Tuning a nanobody against a phage terminase

The target is the small subunit of a phage terminase from Bacillales, or possibly one domain of it: MCKIENQTKANMQRLGIYRPEFDQTIQIYSGLIEQYNSLLSELKKSQFKVVEPTTRNNDSMKKSPLIGVLETLRKDILTYSNCLGLTPMGLRKINDDMKNEQKKLSKLEEALINLN

The binder starts as this 117-residue nanobody: QVQLVESGGGLVQPGGSLRLSCAASRSIDLFDEVGWYRQAPGKERESVASHILFDYTYYADSVKGRFTISRDNAKNTVYLQMNSLKPEDTAVYYCTTFSVRRLEESWGQGTQVTVSS

Computed backbone of the complex, before any changes:
């Protein structure tokens, strides 16, 4: 059941931003999502079942202490998503960092090839 | 309020396939969970498949390997591809959304799927 870890890694590979240095962050991120999904399921169990389909909100969904925990987890998950390049802003920053590293390597390579 | 409109149900023979669609009046990226439930006659509703926040997916054991949930964010649409259908899959299928921030659970009116020889 490491599907979330594998999905996260595959997503980053598809975007061209995966590196092994992210593996620990991917594990932490995936664990947060697993916890989020588990607590979301718990929250849904604490509510009355809808007997007939409706399009209106169900006021019987009560203020659960899990709502605060879920909101905190969502915030943490978004932070890690940015770090892993899984948001537009995070992806742009990782791509910018890669571009700057290539500039430094090109200057170093030019300096090393410089024969006197 | 989000409005959900399902389509694609019908009558099909065992072993057949159907593709359900659910058009949402808001972006499906805004929900903590978007998915499909079903209710067979005389049974309680059960979760079938869902997209959970950040593109992760869930499937009920009874449909794993046969059903595939997908989405098209540009069209605000969620799909359920149902292959290798069995008479036990006969049910009304509902598109659902859930938002923790809004304390909102929304359901479509459902679409009937009947698998009969």

The site is mostly helical. From the binder's CDR3, F98, V100 and L103 cover a hydrophobic patch that includes target L40, L43, I67 and L70. In CDR2, L53 and F54 lie against target Y36, R74 and I77, while Y56 sits by target I4 and I33. In CDR1, D32 hydrogen-bonds to target Y36, and E33 forms a salt bridge with target K44.

Numbering runs sequentially along each chain, without an antibody scheme. All structures are models, and the binding effects are computed from them rather than measured. Each trial alters the baseline, the best design so far.

Q: What does Y56N/Y58D do in CDR2?

A: Computed binding is about unchanged, and the baseline stays. N56 gives up the tyrosine's contacts with target I4, Q7 and T8, but still touches I33 and gains a hydrogen bond to N37, perhaps an even trade. Binder position 58 has no stable partner before or after.

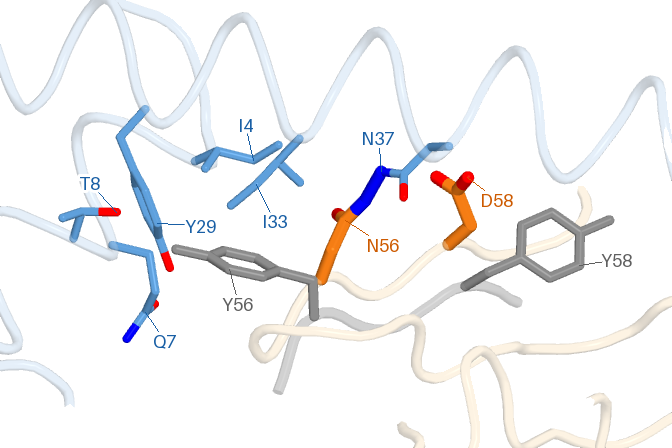
Y56N/Y58D near target I4, I33 and N37, with old side chains in gray, new ones in orange and target residues in blue. Dashes in these pictures mark polar contacts in a single prediction; the text follows the consensus of the predictions, so the two can differ.

Q: How does Y56W/L103V/E104R/S106I fare across CDR2 and CDR3?

A: It scores above the baseline and replaces it. The pose shifts, with W56 resting on target I4 and I33 without the old hydrogen bond to T8. V103 trades target M61 for L43 and keeps I67, while binder R104 and I106 make no lasting contact. A better hydrophobic fit is plausible, though no single substitution can take the credit.

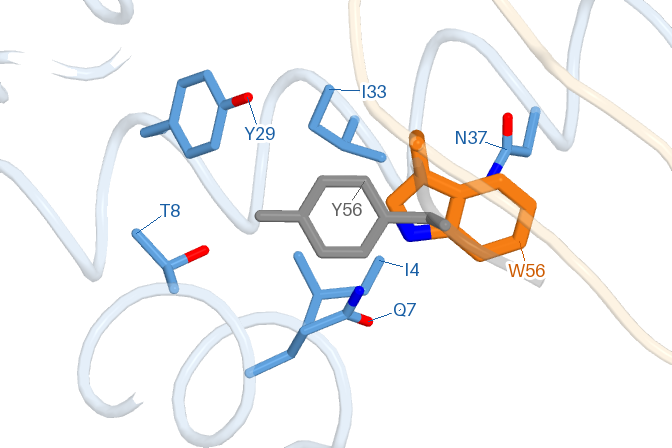
Y56W beside target I4, Q7, T8 and I33.

Q: What about L30I/V103L, in CDR1 and CDR3?

A: Computed binding goes down, and the pair is dropped. In the baseline, L30 has no regular partner and V103 meets target L43 and I67. The variant cannot be placed reliably, so contacts do not explain the loss.

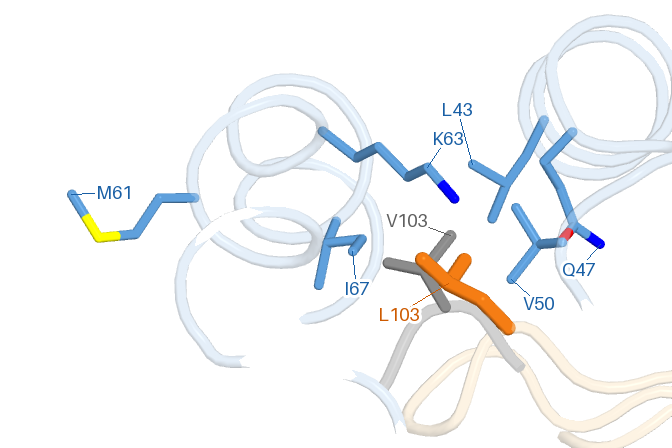
V103L near target L43, M61 and I67.

Q: What happens when W56Y/V103L restores two starting residues?

A: The variant scores below the baseline. Y56 regains its hydrogen bond to target T8, but L103 loses touch with target L43. At least one of W56 and V103 appears useful, and both stay.

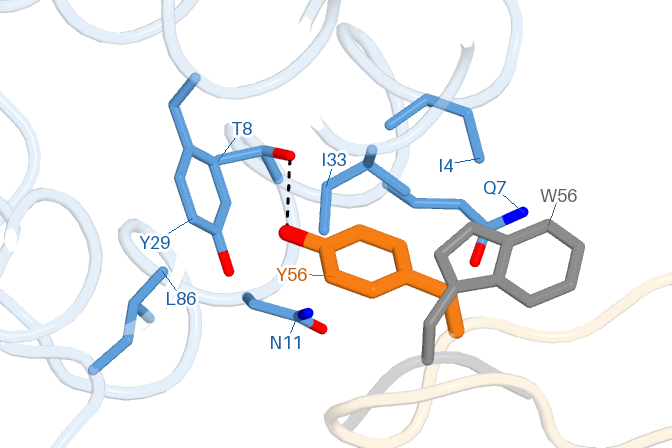
W56Y among target I4, Q7, T8, Y29 and I33.

Q: What is the effect of W56N/F98L/V103L/R104E?

A: The set is computed to be strongly unfavorable and yields no dependable pose. It removes W56 from target I4 and I33, and F98 from target L40, L43 and K44. Losing both broad aromatic surfaces may be the cost, though the other substitutions could contribute.

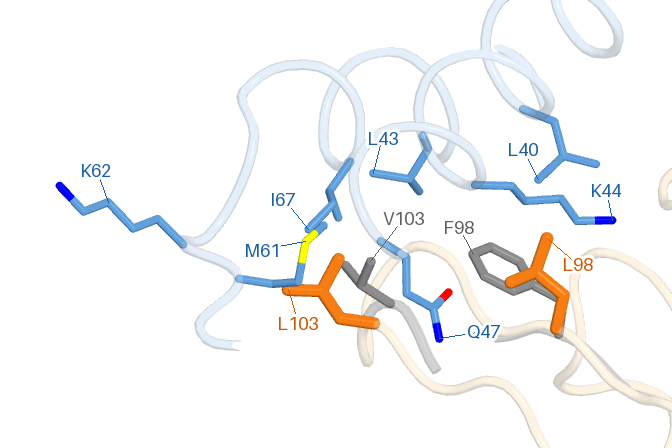
V103L and F98L, laid onto the baseline pose, near target L40, L43, K44 and I67.

Q: How does W56I/R101E compare?

A: It scores far below the baseline, with an uncertain pose. Isoleucine offers target I4 and I33 less surface than tryptophan does. Binder R101 only grazes target I67 and E71, but a glutamate there might be repelled by E71.

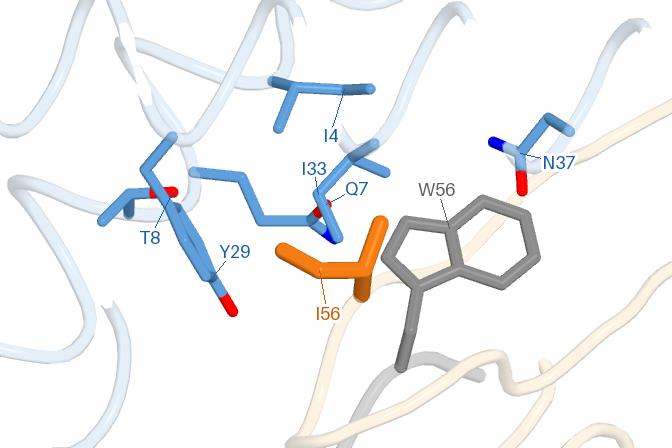
W56I near target I4, Q7 and I33.

Q: What comes of F54Y/D55G/W56S/V103N?

A: Computed binding falls. S56 and N103 form hydrogen bonds to target N37 and Q47, respectively, but give up packing against I4 and L43. G55 loses the aspartate's bond to target Y29, and Y54 exchanges target L78 for I33 and R74. The new contacts apparently do not repay the lost ones.

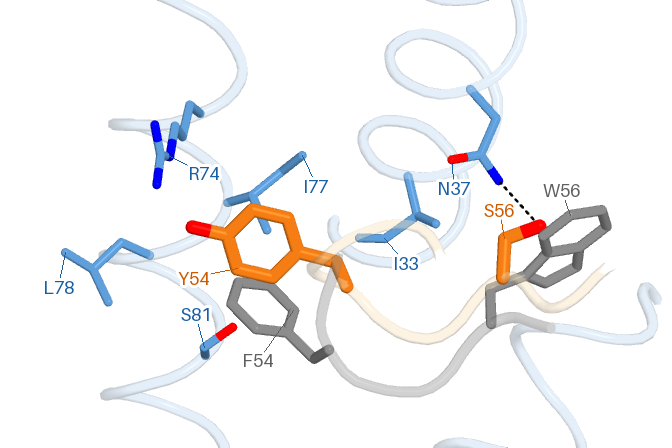
F54Y and W56S near target I33, N37, R74 and I77, with the old binder laid onto the new pose.

Q: And E33L/V100I, in CDR1 and CDR3?

A: This pair is computed to be highly unfavorable, and its placement is unresolved. Leucine cannot reproduce the salt bridge from E33 to target K44. The larger isoleucine might also crowd the spot V100 occupies among target L43, I67 and L70.

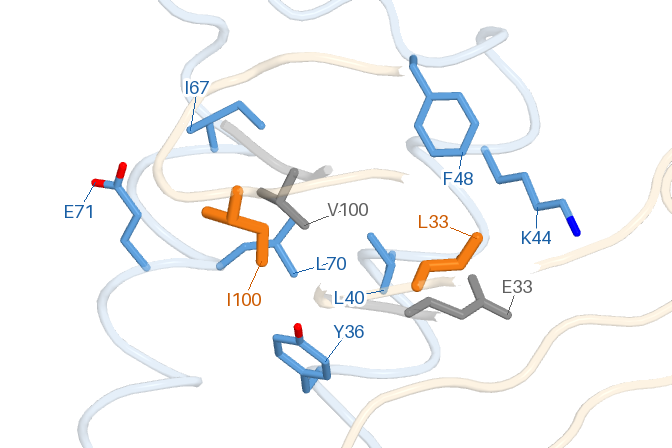
V100I and E33L with target L40, K44, I67 and L70.

Q: Where does D32S/F98L/R101A/V103L land?

A: It scores far below the baseline. The substitutions alter D32, which hydrogen-bonds to target Y36, and both F98 and V103, which share target L43. Without a trustworthy new pose, the damage cannot be traced to any one of them.

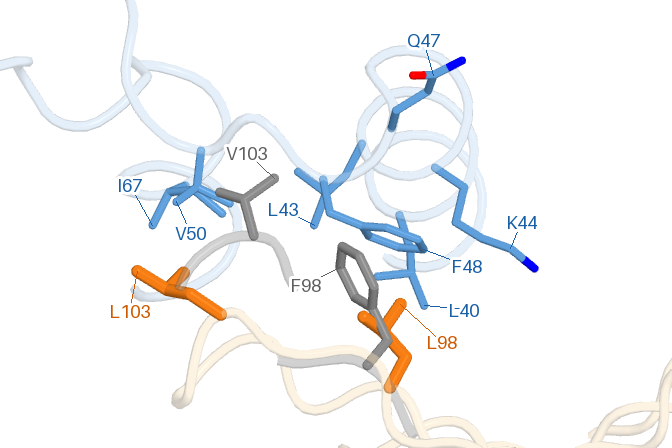
V103L and F98L beside target L40, L43, K44 and I67.

Q: What does D32E/E33K/L53T/D55E do to CDR1 and CDR2?

A: Computed binding drops sharply, and no clear pose emerges. In the old arrangement, K33 would face a like charge in target K44, and T53 would offer less hydrophobic surface to target Y36, R74 and I77. Lengthening the two aspartates could also disturb their hydrogen bonds.

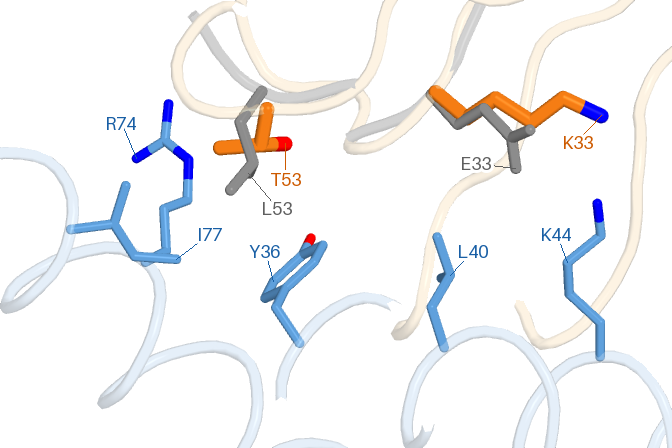
L53T and E33K, laid onto the baseline pose, near target Y36, K44, R74 and I77.

Q: How does Y58D/I106S fare in CDR2 and CDR3?

A: Computed binding goes up substantially, making this the new baseline. Two previously idle positions engage: D58 forms a salt bridge with target K3, and S106 hydrogen-bonds to target E52. CDR3 also gains packing against target F48 and K49. Y58D finds no partner alongside N56 in the first trial, so its value may depend on the surrounding residues and the pose.

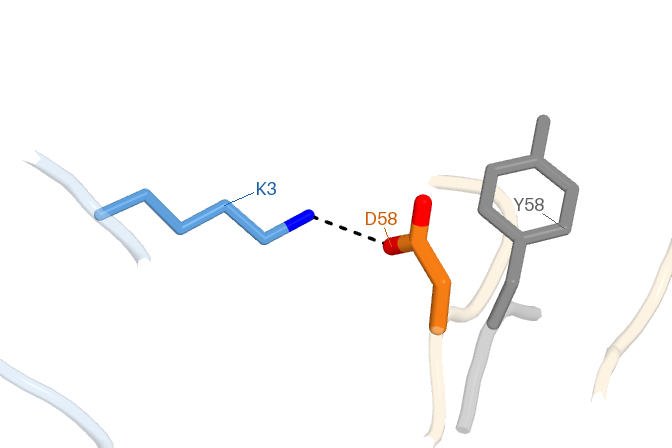
Y58D next to target K3.

Q: What follows from F54V/S106R?

A: The pair is computed to be favorable and is carried into the baseline. Where F54 lies against target R74, I77 and L78, V54 meets target S81 and L86. R106 loses the hydrogen bond to target E52, and other CDR3 contacts go too. However, binder D32 gains a salt bridge with target R74, and D55 gains a hydrogen bond to target N11. The smaller valine may let those loops settle more closely.

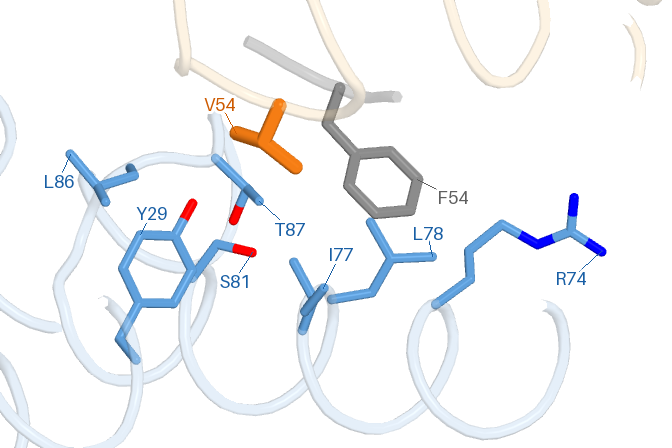
F54V among target R74, I77, L78, S81 and L86.

Q: What about D58Y/F98Q?

A: It scores far below the baseline and cannot be positioned with confidence. Tyrosine removes the charge that pairs with target K3, while glutamine puts a polar group where the F98 ring covers target L40, L43 and K44. Either could be costly.

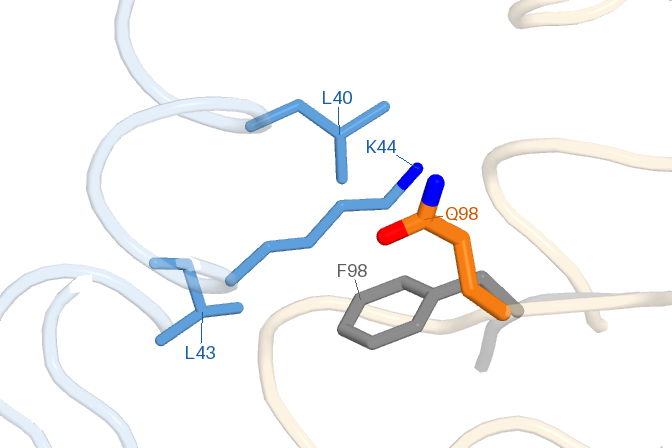
F98Q, laid onto the baseline pose, beside target L40, L43 and K44.

Q: How does D58N/R101D/R102K/V103Y perform?

A: Computed binding falls steeply, leaving the pose in doubt. Again the charge facing target K3 is gone. In addition, Y103 may be too bulky for the valine's place against target L43 and I67, and D101 could bring an acid close to target E71.

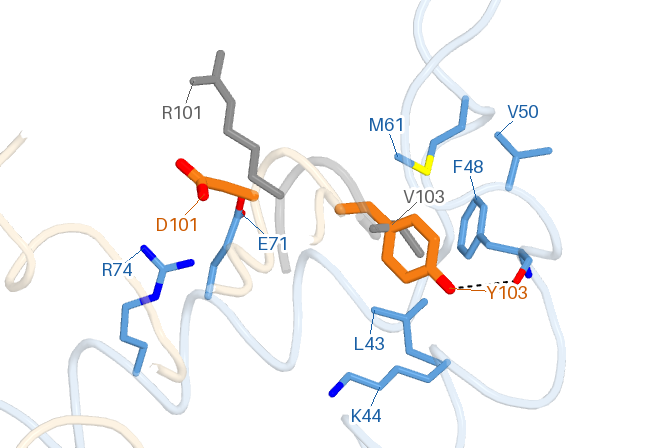
V103Y and R101D near target L43, F48, E71 and R74.

Q: What changes with F98Y/V103S in CDR3?

A: The variant scores about level with the baseline, which is kept. Y98 preserves the ring's contacts with target L40, L43 and K44, while S103 leaves target L43 and I67 for Q47. This suggests that position 98 accepts either ring and that 103 need not be hydrophobic.

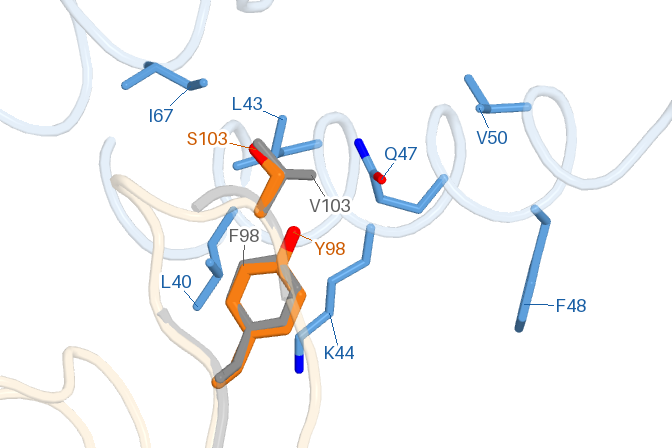
F98Y/V103S with target L40, L43, K44, Q47 and I67.

Q: What does D32I/E33T do in CDR1?

A: It is computed to be strongly unfavorable, and the binder adopts a different pose. I32 loses the hydrogen bond to target Y36 and the salt bridge with R74. T33 still touches target L40 but no longer pairs with K44. The two acids probably help orient the binder, though their shares are not separated.

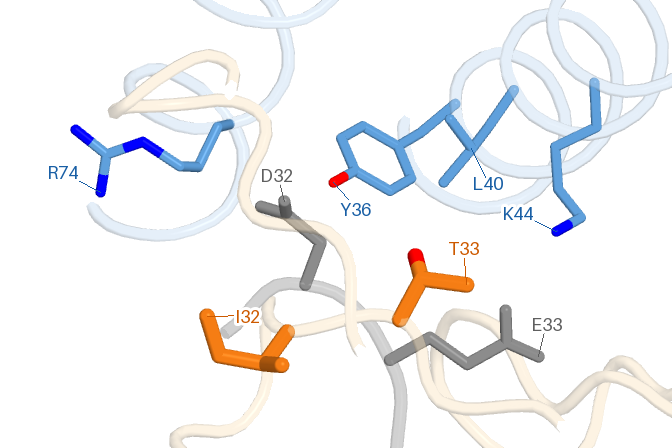
E33T and D32I near target Y36, L40, K44 and R74.

The best design overall comes from the F54V/S106R trial. It carries F54V/Y56W/Y58D/L103V/E104R/S106R relative to the start, scores far above it, and has a confidently predicted interface.

Its sequence is: QVQLVESGGGLVQPGGSLRLSCAASRSIDLFDEVGWYRQAPGKERESVASHILVDWTDYADSVKGRFTISRDNAKNTVYLQMNSLKPEDTAVYYCTTFSVRRVRERWGQGTQVTVSS

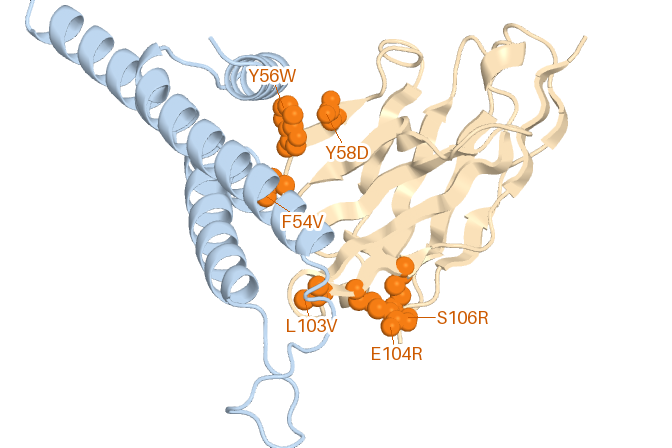
The whole final complex, with the target in pale blue, the binder in pale orange and side chains that differ from the start as orange spheres.

Against this target, the predictions favor hydrophobic packing flanked by acids. Binder D32, E33 and D58 pair with target R74, K44 and K3, respectively, and D55 hydrogen-bonds to target N11 and Y29. For packing, they favor tryptophan at 56 against target I4 and I33, and phenylalanine or tyrosine at 98 over target L40 and L43. Aliphatic side chains at binder positions 52, 53, 54 and 100 fill out the interface, along with a small residue at 103, where valine or serine serves.

Every trial combines substitutions, so these preferences are inferences. The predictions argue against neutralizing or reversing the salt-bridging acids, removing the ring at 98, enlarging the residue at 103, or giving up W56 once it is in place.